Mutational analysis of a nanobody designed against ThiS

The target is the thiamine biosynthesis protein ThiS.

Target sequence: MLQNRVVSGQRGNMPKTIMIRLNGEEYSTGAATLAGLISELGLEQRMIAIERNLEVVPKSQYASTPLITGDRIELVHMIGGG

Starting nanobody, numbered sequentially along its chain: QVQLVESGGGLVQSGDSLRLSCTASGRNFIALKMGWYRQAPGKRRELVADISLIGSTNYADSVKGRFTISRDNTKDTVYLQMNSLKPEDTAVYYCNARLLGETEEYWGKGTQVTVSS

This is the structural model for those sequences.
């Protein structure tokens, strides 16, 4: 049998790396969704809003919102709202 | 309101290492950029290093290769590992942060680093 294909530092389901712009800064991410991005940045427990390509994405949709190369992501403070 | 509290300063000898820490505390904030400035007696405050939310770093030429900045977003803490310290590194080191949604910068009270020959 061939060598274990997971051993060389890659796993069978490693996410693709894509280039996005996060608050004006280019960022190479392995995250596939907005939820994955927020987890990667350590921000899961923060009160934020996200704009993707100038449209607000509700938190309920983070896990179902795919990221693609060229996406413009803006993290925005959730202050004052009701 | 966000408060920045530095720690880790002290008196060391030339060639020694020190690690500075700065923790931001407050309600419902994200630090887009955190960093360290220093001010020696009779000199202007100067950038030492800063680091963005995604980990992009910037260093003053005088510290490149000797100092390393890092951050832990889950703790709102920035670190400065200072190796191969020289007497010229003697200064008060100030933590600095720029927050999401704000144009103003926040500053700590500073921590003294003194490097003797």
């Amino acid at each position: 049998m061939l060598q274990n294909r997971v051993v060389s530092g890659q796993r069978g389901n490693m996410p693709k790396t894509i280039m996005i712009r996060l608050n004006g800064e280019e960022y190479s991410t392995g995250a596939a969704t907005l939820a994955g991005l927020i987890s990667e940045l350590g921000l899961e427990q923060r009160m934020i809003a996200i704009e993707r390509n100038l449209e607000v994405v509700p938190k309920s949709q983070y896990a179902s919102t795919p990221l693609i190369t060229g996406d413009r992501i803006e993290l925005v403070h959730m202050i004052g709202g009701g | 309101q966000v408060q920045l509290v530095e720690s880790g300063g002290g008196l060391v000898q030339s060639g020694d290492s020190l690690r500075l820490s700065c923790t931001a505390s407050g309600r419902n904030f994200i630090a887009l950029k955190m960093g360290w400035y220093r001010q020696a007696p009779g000199k202007r405050r100067e950038l030492v290093a800063d680091i963005s939310l995604i980990g992009s770093t910037n260093y003053a030429d005088s510290v490149k290769g000797r100092f390393t900045i890092s951050r832990d977003n889950t703790k709102d803490t920035v670190y400065l590992q200072m190796n191969s310290l020289k007497p010229e590194d003697t200064a008060v080191y100030y933590c600095n942060a720029r927050l999401l949604g704000e144009t103003e910068e926040y500053w700590g009270k500073g921590t003294q680093v003194t490097v003797s020959s």

All structures and binding outcomes described here are computed predictions, with no experimental measurement behind them.

Round 1. Against the starting design, the first parent, I30→T with L100→F is predicted to leave a poorer binder. In the parent, I30 in CDR1 rests against target L43, R46 and I48, while L100 in CDR3 lies on the target strand L75, V76 and H77. The variant cannot be placed reliably on ThiS. Either added polarity at 30 or added bulk at 100 could disturb these largely nonpolar contacts.

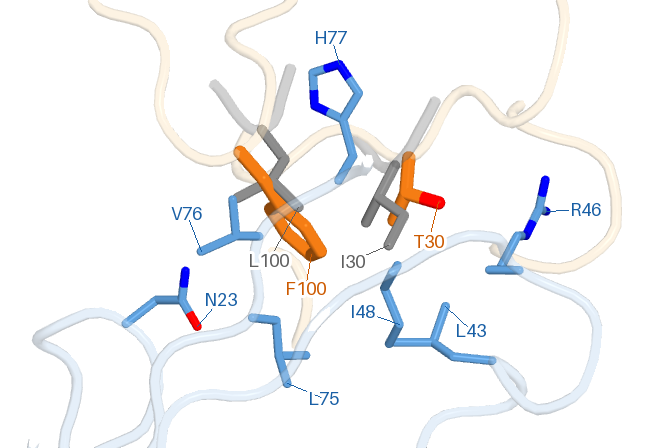
Binder mutations I30→T and L100→F near target L43, R46, I48 and L75 to H77, with old side chains gray, new ones orange and target residues blue. Throughout, dashed lines are the polar contacts of just the one model drawn; the discussion ignores those that don't recur across predictions.

Round 2. The variant carrying F29→L and I30→V in CDR1 is predicted to bind more strongly than the parent. Binder residue 29 keeps its backbone hydrogen bond to target R46, and V30 retains L43 and R46 but loses I48. Elsewhere, binder L53 gains contact with target L43, and framework T74 gains a backbone hydrogen bond to target R46. The smaller side chains may let the binder settle closer to this target loop. Both mutations are carried forward.

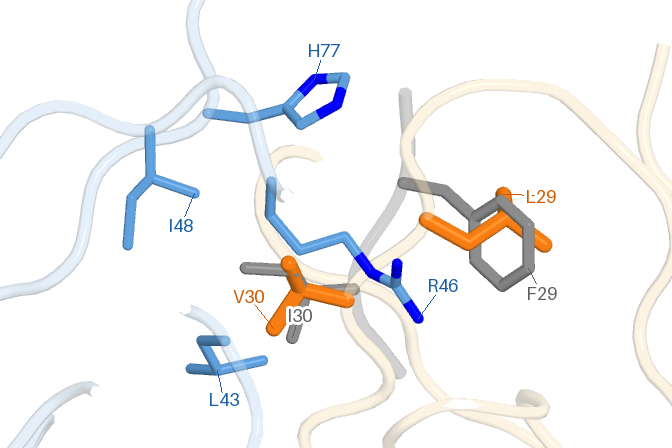
Binder mutations F29→L and I30→V near target L43, R46, I48 and H77.

Round 3. Once I54→M and L100→K are introduced, the nanobody becomes a much weaker binder in the prediction. The parent's I54, in CDR2, lies against target E25 and Y27, but the variant has no dependable bound structure. A charged lysine seems ill suited to the target's L75 and V76, although the flexible methionine may share the blame.

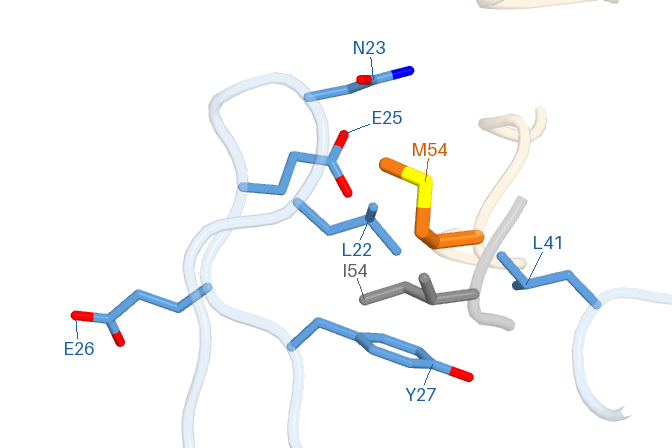
Binder mutation I54→M near target L22, E25, Y27 and L41.

Round 4. Against the parent, L53→T is predicted to leave a far poorer binder. The CDR2 leucine touches target L43, and with threonine in its place the complex is no longer modelled convincingly. This single mutation shows that position 53 matters, probably because a short, polar side chain cannot cover the hydrophobic surface that leucine reaches.

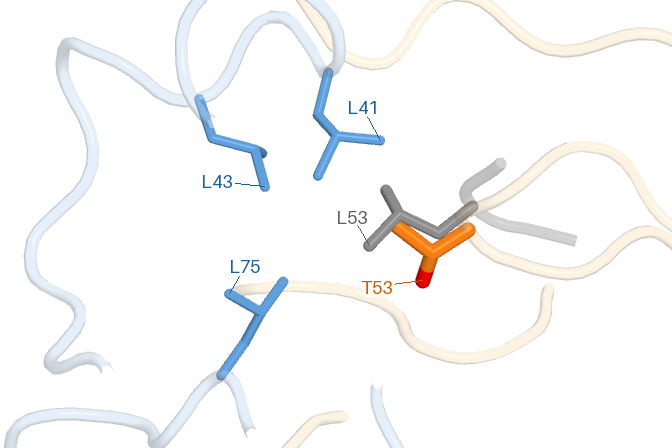
Binder mutation L53→T near target L41, L43 and L75.

Round 5. The S52→G and L53→F variant is expected to bind much less strongly than the parent, and its position on the target is uncertain. Glycine removes the hydroxyl with which binder S52 can hydrogen bond to target E25. Phenylalanine keeps position 53 hydrophobic but may be too large beside target L43. The two effects cannot be separated.

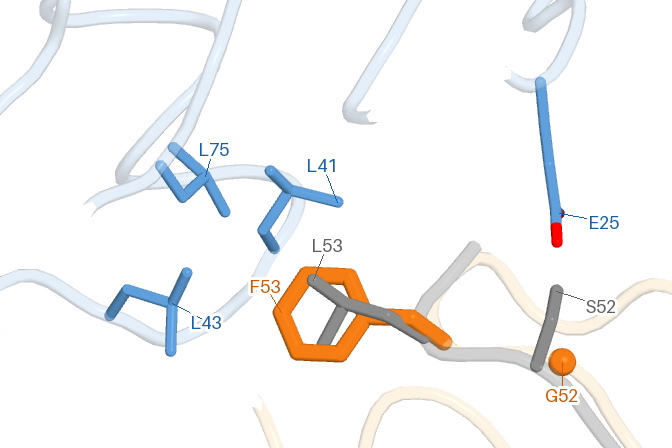
Binder mutations S52→G and L53→F near target E25, L41, L43 and L75.

Round 6. With L29→Q and I54→F, the nanobody is predicted to be neither a tighter nor a weaker binder. Binder Q29 preserves the backbone bond to target R46 and also touches H77. Binder F54 keeps target Y27 and trades E25 for L22, N23, L41 and L75. Meanwhile binder N28 loses its hydrogen bonds to target M47 and H77. Gains and losses may cancel, and the parent is retained.

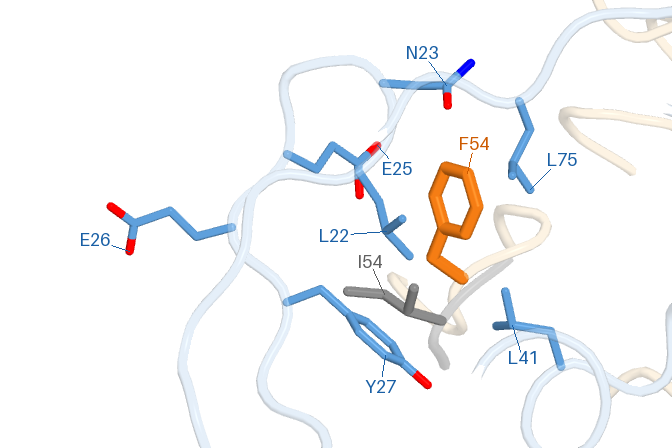
Binder mutation I54→F near target L22, N23, E25, Y27, L41 and L75.

Round 7. Against the parent, N28→D with S56→H is predicted to give a better binder. In CDR1, D28 keeps the asparagine's contacts, including hydrogen bonds to target H77 and the M47 backbone, and adds contact with target R46, whose positive charge should suit an aspartate. In CDR2, S56 only grazes target E25 in this parent, whereas the longer H56 lies against it and forms a hydrogen bond. Either change could contribute, and both enter the new parent.

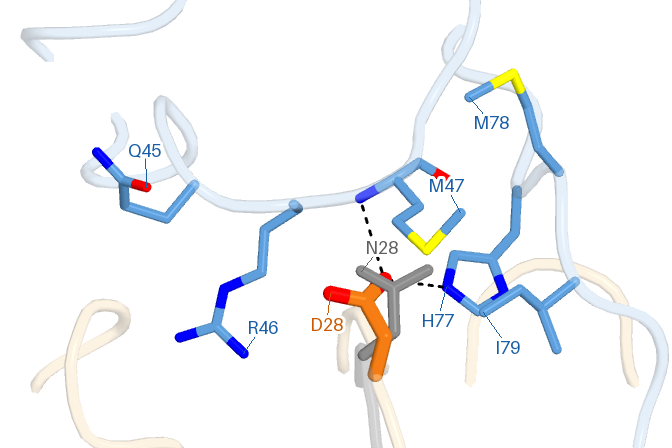
Binder mutation N28→D near target R46, M47, H77 and M78.

Round 8. In the model, the R27→Q and H56→N variant binds less strongly than the parent. Binder R27, in CDR1, brushes target H77 and I79, while Q27 makes no lasting contact. N56 still hydrogen bonds to target E25 but lacks the histidine's close packing. Binder V30 and L32 gain contacts with target H77 and N23, respectively, but hydrogen bonds from binder D28 to target H77 and from the binder T74 backbone to target R46 disappear. The exchange appears unfavorable.

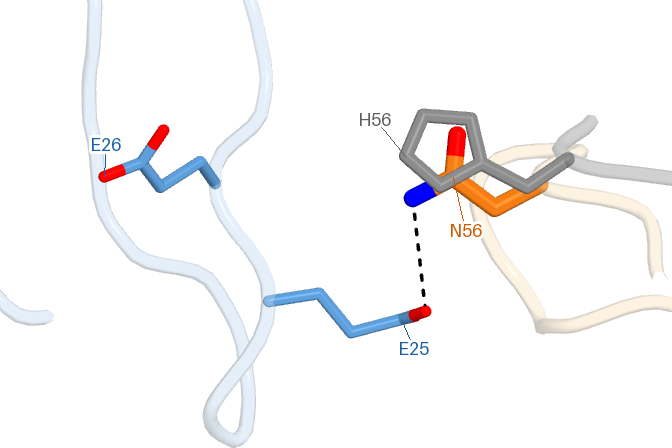
Binder mutation H56→N near target E25 and E26.

Round 9. Once I54→L and L100→M are made, the predicted binding becomes much weaker. Binder L54 adds target L22 to E25 and Y27, and M100 meets the same target strand as the leucine. Binder V30 gains contact with target H77, while binder H56 loses its packing against target E25. These modest changes do not explain so large a decline.

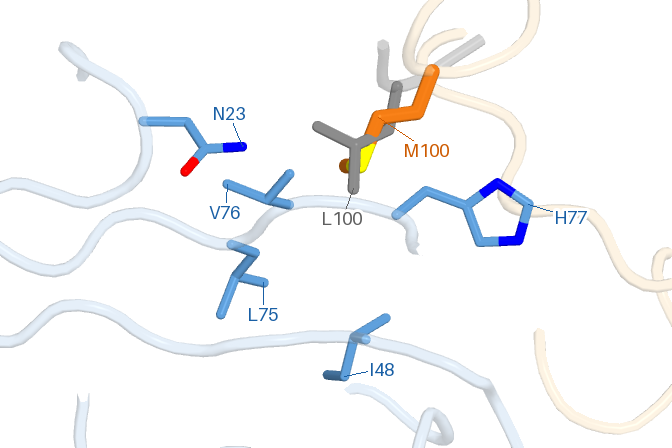
Binder mutation L100→M near target I48, L75, V76 and H77.

Round 10. Against the parent, L100→W is predicted to produce a far poorer binder. The leucine's fit against target L75, V76 and H77 gives way to a complex with no reliable arrangement. Tryptophan is also hydrophobic, so the likely difficulty is that its large, rigid ring does not fit this part of the strand.

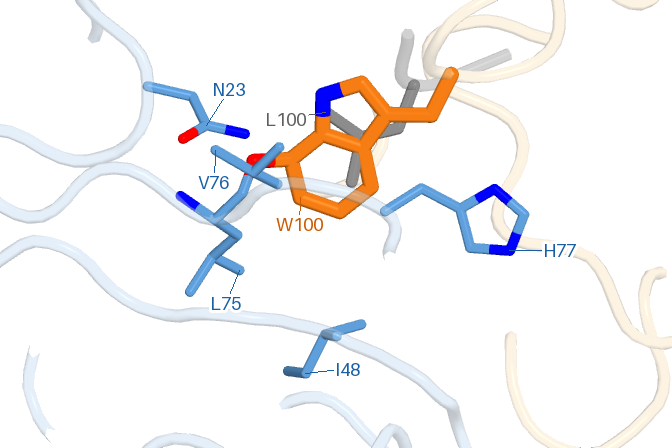
Binder mutation L100→W near target I48, L75, V76 and H77.

Round 11. The S52→H variant is computed to bind much less strongly than the parent. Histidine touches target E25 but loses the serine's hydrogen bond, and binder H56 no longer lies against that glutamate. Binder D28 gains a salt bridge to target R46 while surrendering its hydrogen bonds to target H77, which binder V30 now engages. A ring at 52 may crowd the space around E25 and displace the binder's loops.

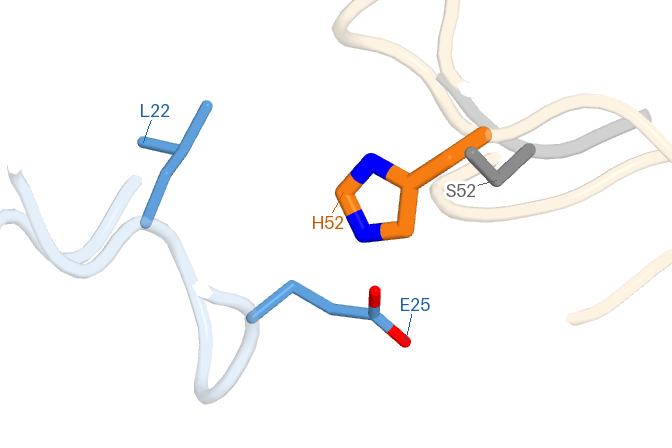
Binder mutation S52→H near target L22 and E25.

Round 12. After D28→N and I54→V, the nanobody is expected to be neither a tighter nor a weaker binder. Binder N28 holds on to target M47 but loses the aspartate's contact with R46 and its hydrogen bonds to H77. Binder V54 keeps target E25 and Y27 and adds L22. A loss in CDR1 could be offsetting a gain in CDR2. The parent is unchanged.

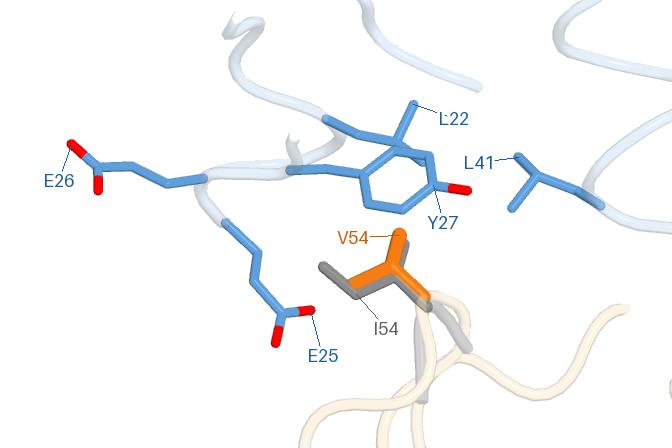
Binder mutation I54→V near target L22, E25 and Y27.

Round 13. Against the parent, L29→M with L100→W is predicted to leave a far poorer binder. Without a trustworthy complex, neither the backbone bond from binder residue 29 to target R46 nor the CDR3 contacts can be assessed. L100→W alone has a similar effect in round 10, so little can be concluded about methionine at 29.

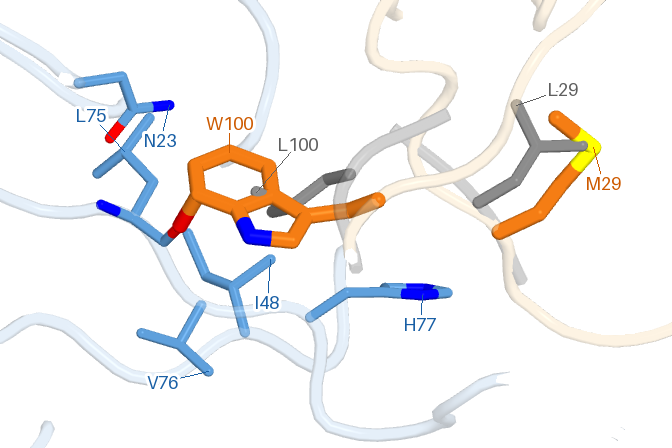
Binder mutations L29→M and L100→W near target I48, L75, V76 and H77.

Round 14. The variant with R27→K and L29→G is modelled as binding much less strongly than the parent. Binder K27 keeps the positive charge but loses the faint contacts with target H77 and I79, and G29 keeps the backbone bond to target R46. As in round 8, hydrogen bonds are lost between binder D28 and target H77 and between binder T74 and target R46. Glycine may loosen CDR1, but both rounds also remove R27, so the cause is unresolved.

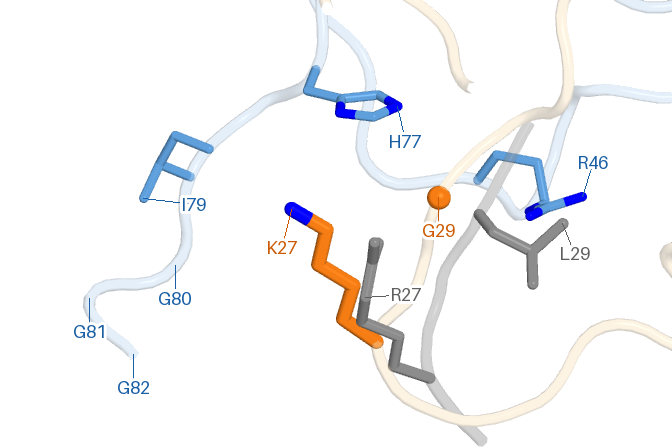
Binder mutations R27→K and L29→G near target R46, H77 and I79.

Round 15. Once I54→V is introduced alone, the nanobody becomes a tighter binder in the prediction, and the mutation is carried forward. Valine retains target E25 and Y27 and adds L22. The leucine in round 9 touches the same residues, so any advantage may lie in valine's compact, β-branched shape. Round 12 differs from this variant only in having N28, which indicates that aspartate is preferred there.

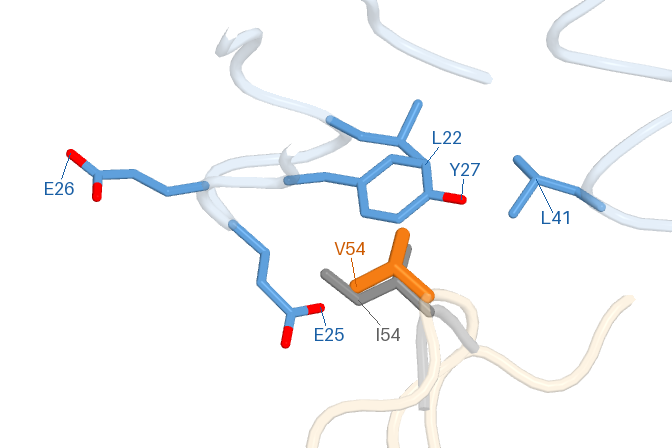
Binder mutation I54→V near target L22, E25, Y27 and L41.

Round 16. Against the parent, R27→E with L53→A is predicted to yield a far poorer binder, with no well-defined placement on ThiS. Glutamate reverses the charge at the edge of the interface, near target H77 and I79. Alanine removes most of the side chain that meets target L43. That loss would agree with round 4, though the charge reversal may also count.

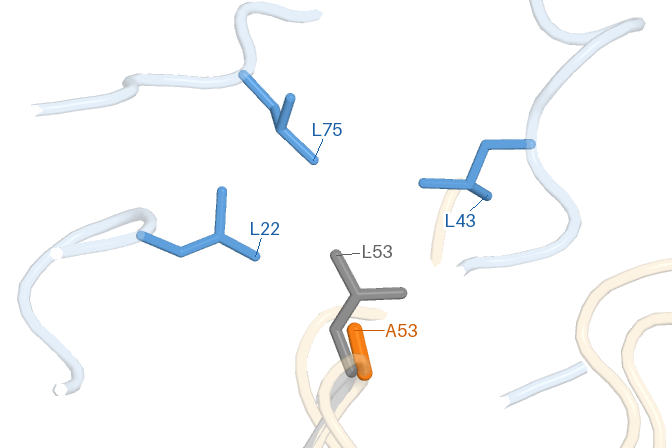
Binder mutation L53→A near target L22, L43 and L75.

Round 17. The L29→F variant, which restores the starting residue, is expected to bind much less strongly than the parent. Binder F29 only skims target R46 and H77, and both it and binder T74 lose their backbone hydrogen bonds to R46. The aromatic ring probably alters how CDR1 and the nearby framework sit. This suggests that F29→L contributes to the gain in round 2.

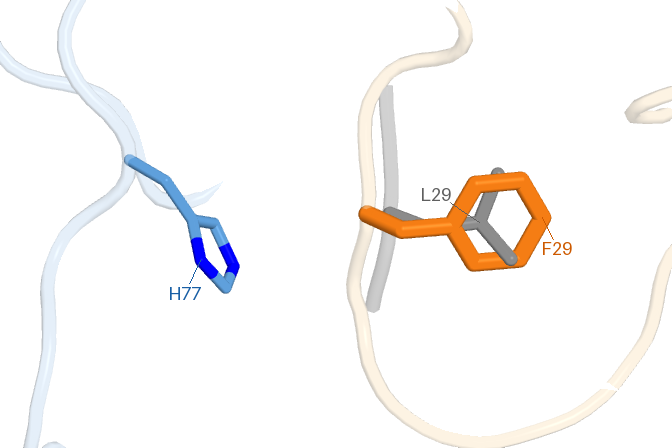
Binder mutation L29→F near target H77.

Round 18. With L29→W, the nanobody becomes a much weaker binder in the model. W29 keeps its backbone bond to target R46, but binder T74 again loses its own. Binder D28 exchanges its hydrogen bonds to target H77 for a salt bridge to R46, while binder V30 and L32 gain contacts with target H77 and N23, respectively. As with phenylalanine, a large ring seems to unsettle the surrounding hydrogen bonds.

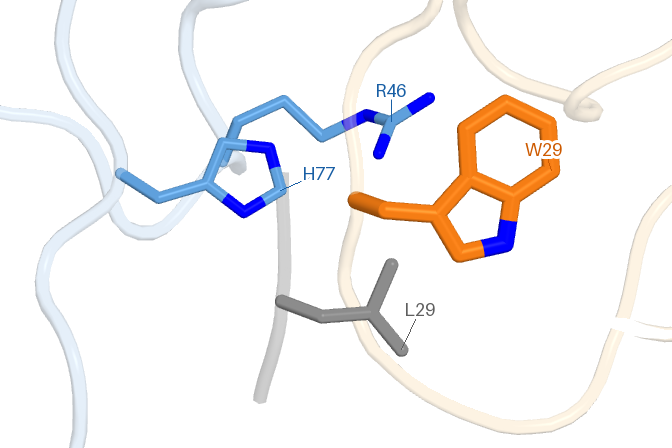
Binder mutation L29→W near target R46 and H77.

The best design overall comes from round 15 and carries N28→D, F29→L, I30→V, I54→V and S56→H. It is predicted to bind far more strongly than the starting nanobody, and its interface is modelled with confidence.

Final sequence: QVQLVESGGGLVQSGDSLRLSCTASGRDLVALKMGWYRQAPGKRRELVADISLVGHTNYADSVKGRFTISRDNTKDTVYLQMNSLKPEDTAVYYCNARLLGETEEYWGKGTQVTVSS

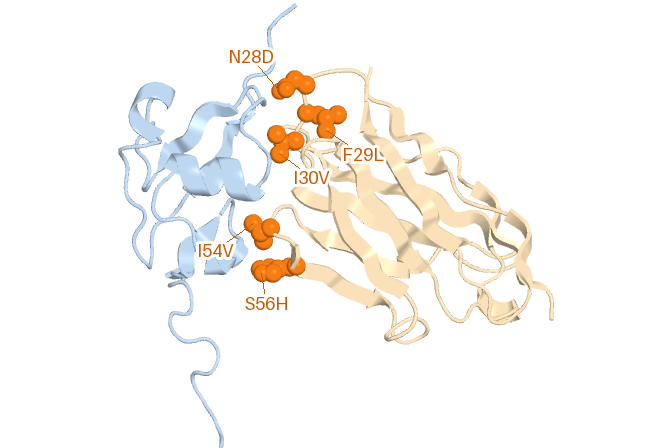
The final complex, with ThiS in pale blue, the binder in pale orange and side chains that differ from the start as orange spheres.

The predictions favor a binder that holds the target's L41 to M47 segment with both CDR1 and framework. In the binder, N73 and T74 make backbone hydrogen bonds to target R46, and D76 forms a salt bridge with it. Aspartate is preferred at binder position 28, where it touches target R46 and bonds to M47 and H77. Modest aliphatic side chains, L29 and V30, suit the next positions, and aromatic rings at 29 are best avoided. Every design replacing binder R27 fares worse, although none tests it alone.

Around target E25, the predictions favor a small hydrogen-bonding serine at binder position 52 and a compact valine at 54. Histidine is disfavored at 52 but suits 56, where in the final model it also bonds to the target E26 backbone. Binder L53 covers target L43, and binder L100 covers target L75 to H77. No design replacing either leucine matches its parent, and single mutations argue specifically against threonine at 53 and tryptophan at 100. Additional contacts, even a salt bridge, bring no predicted benefit in these variants when they displace the hydrogen bonds to target R46 and H77.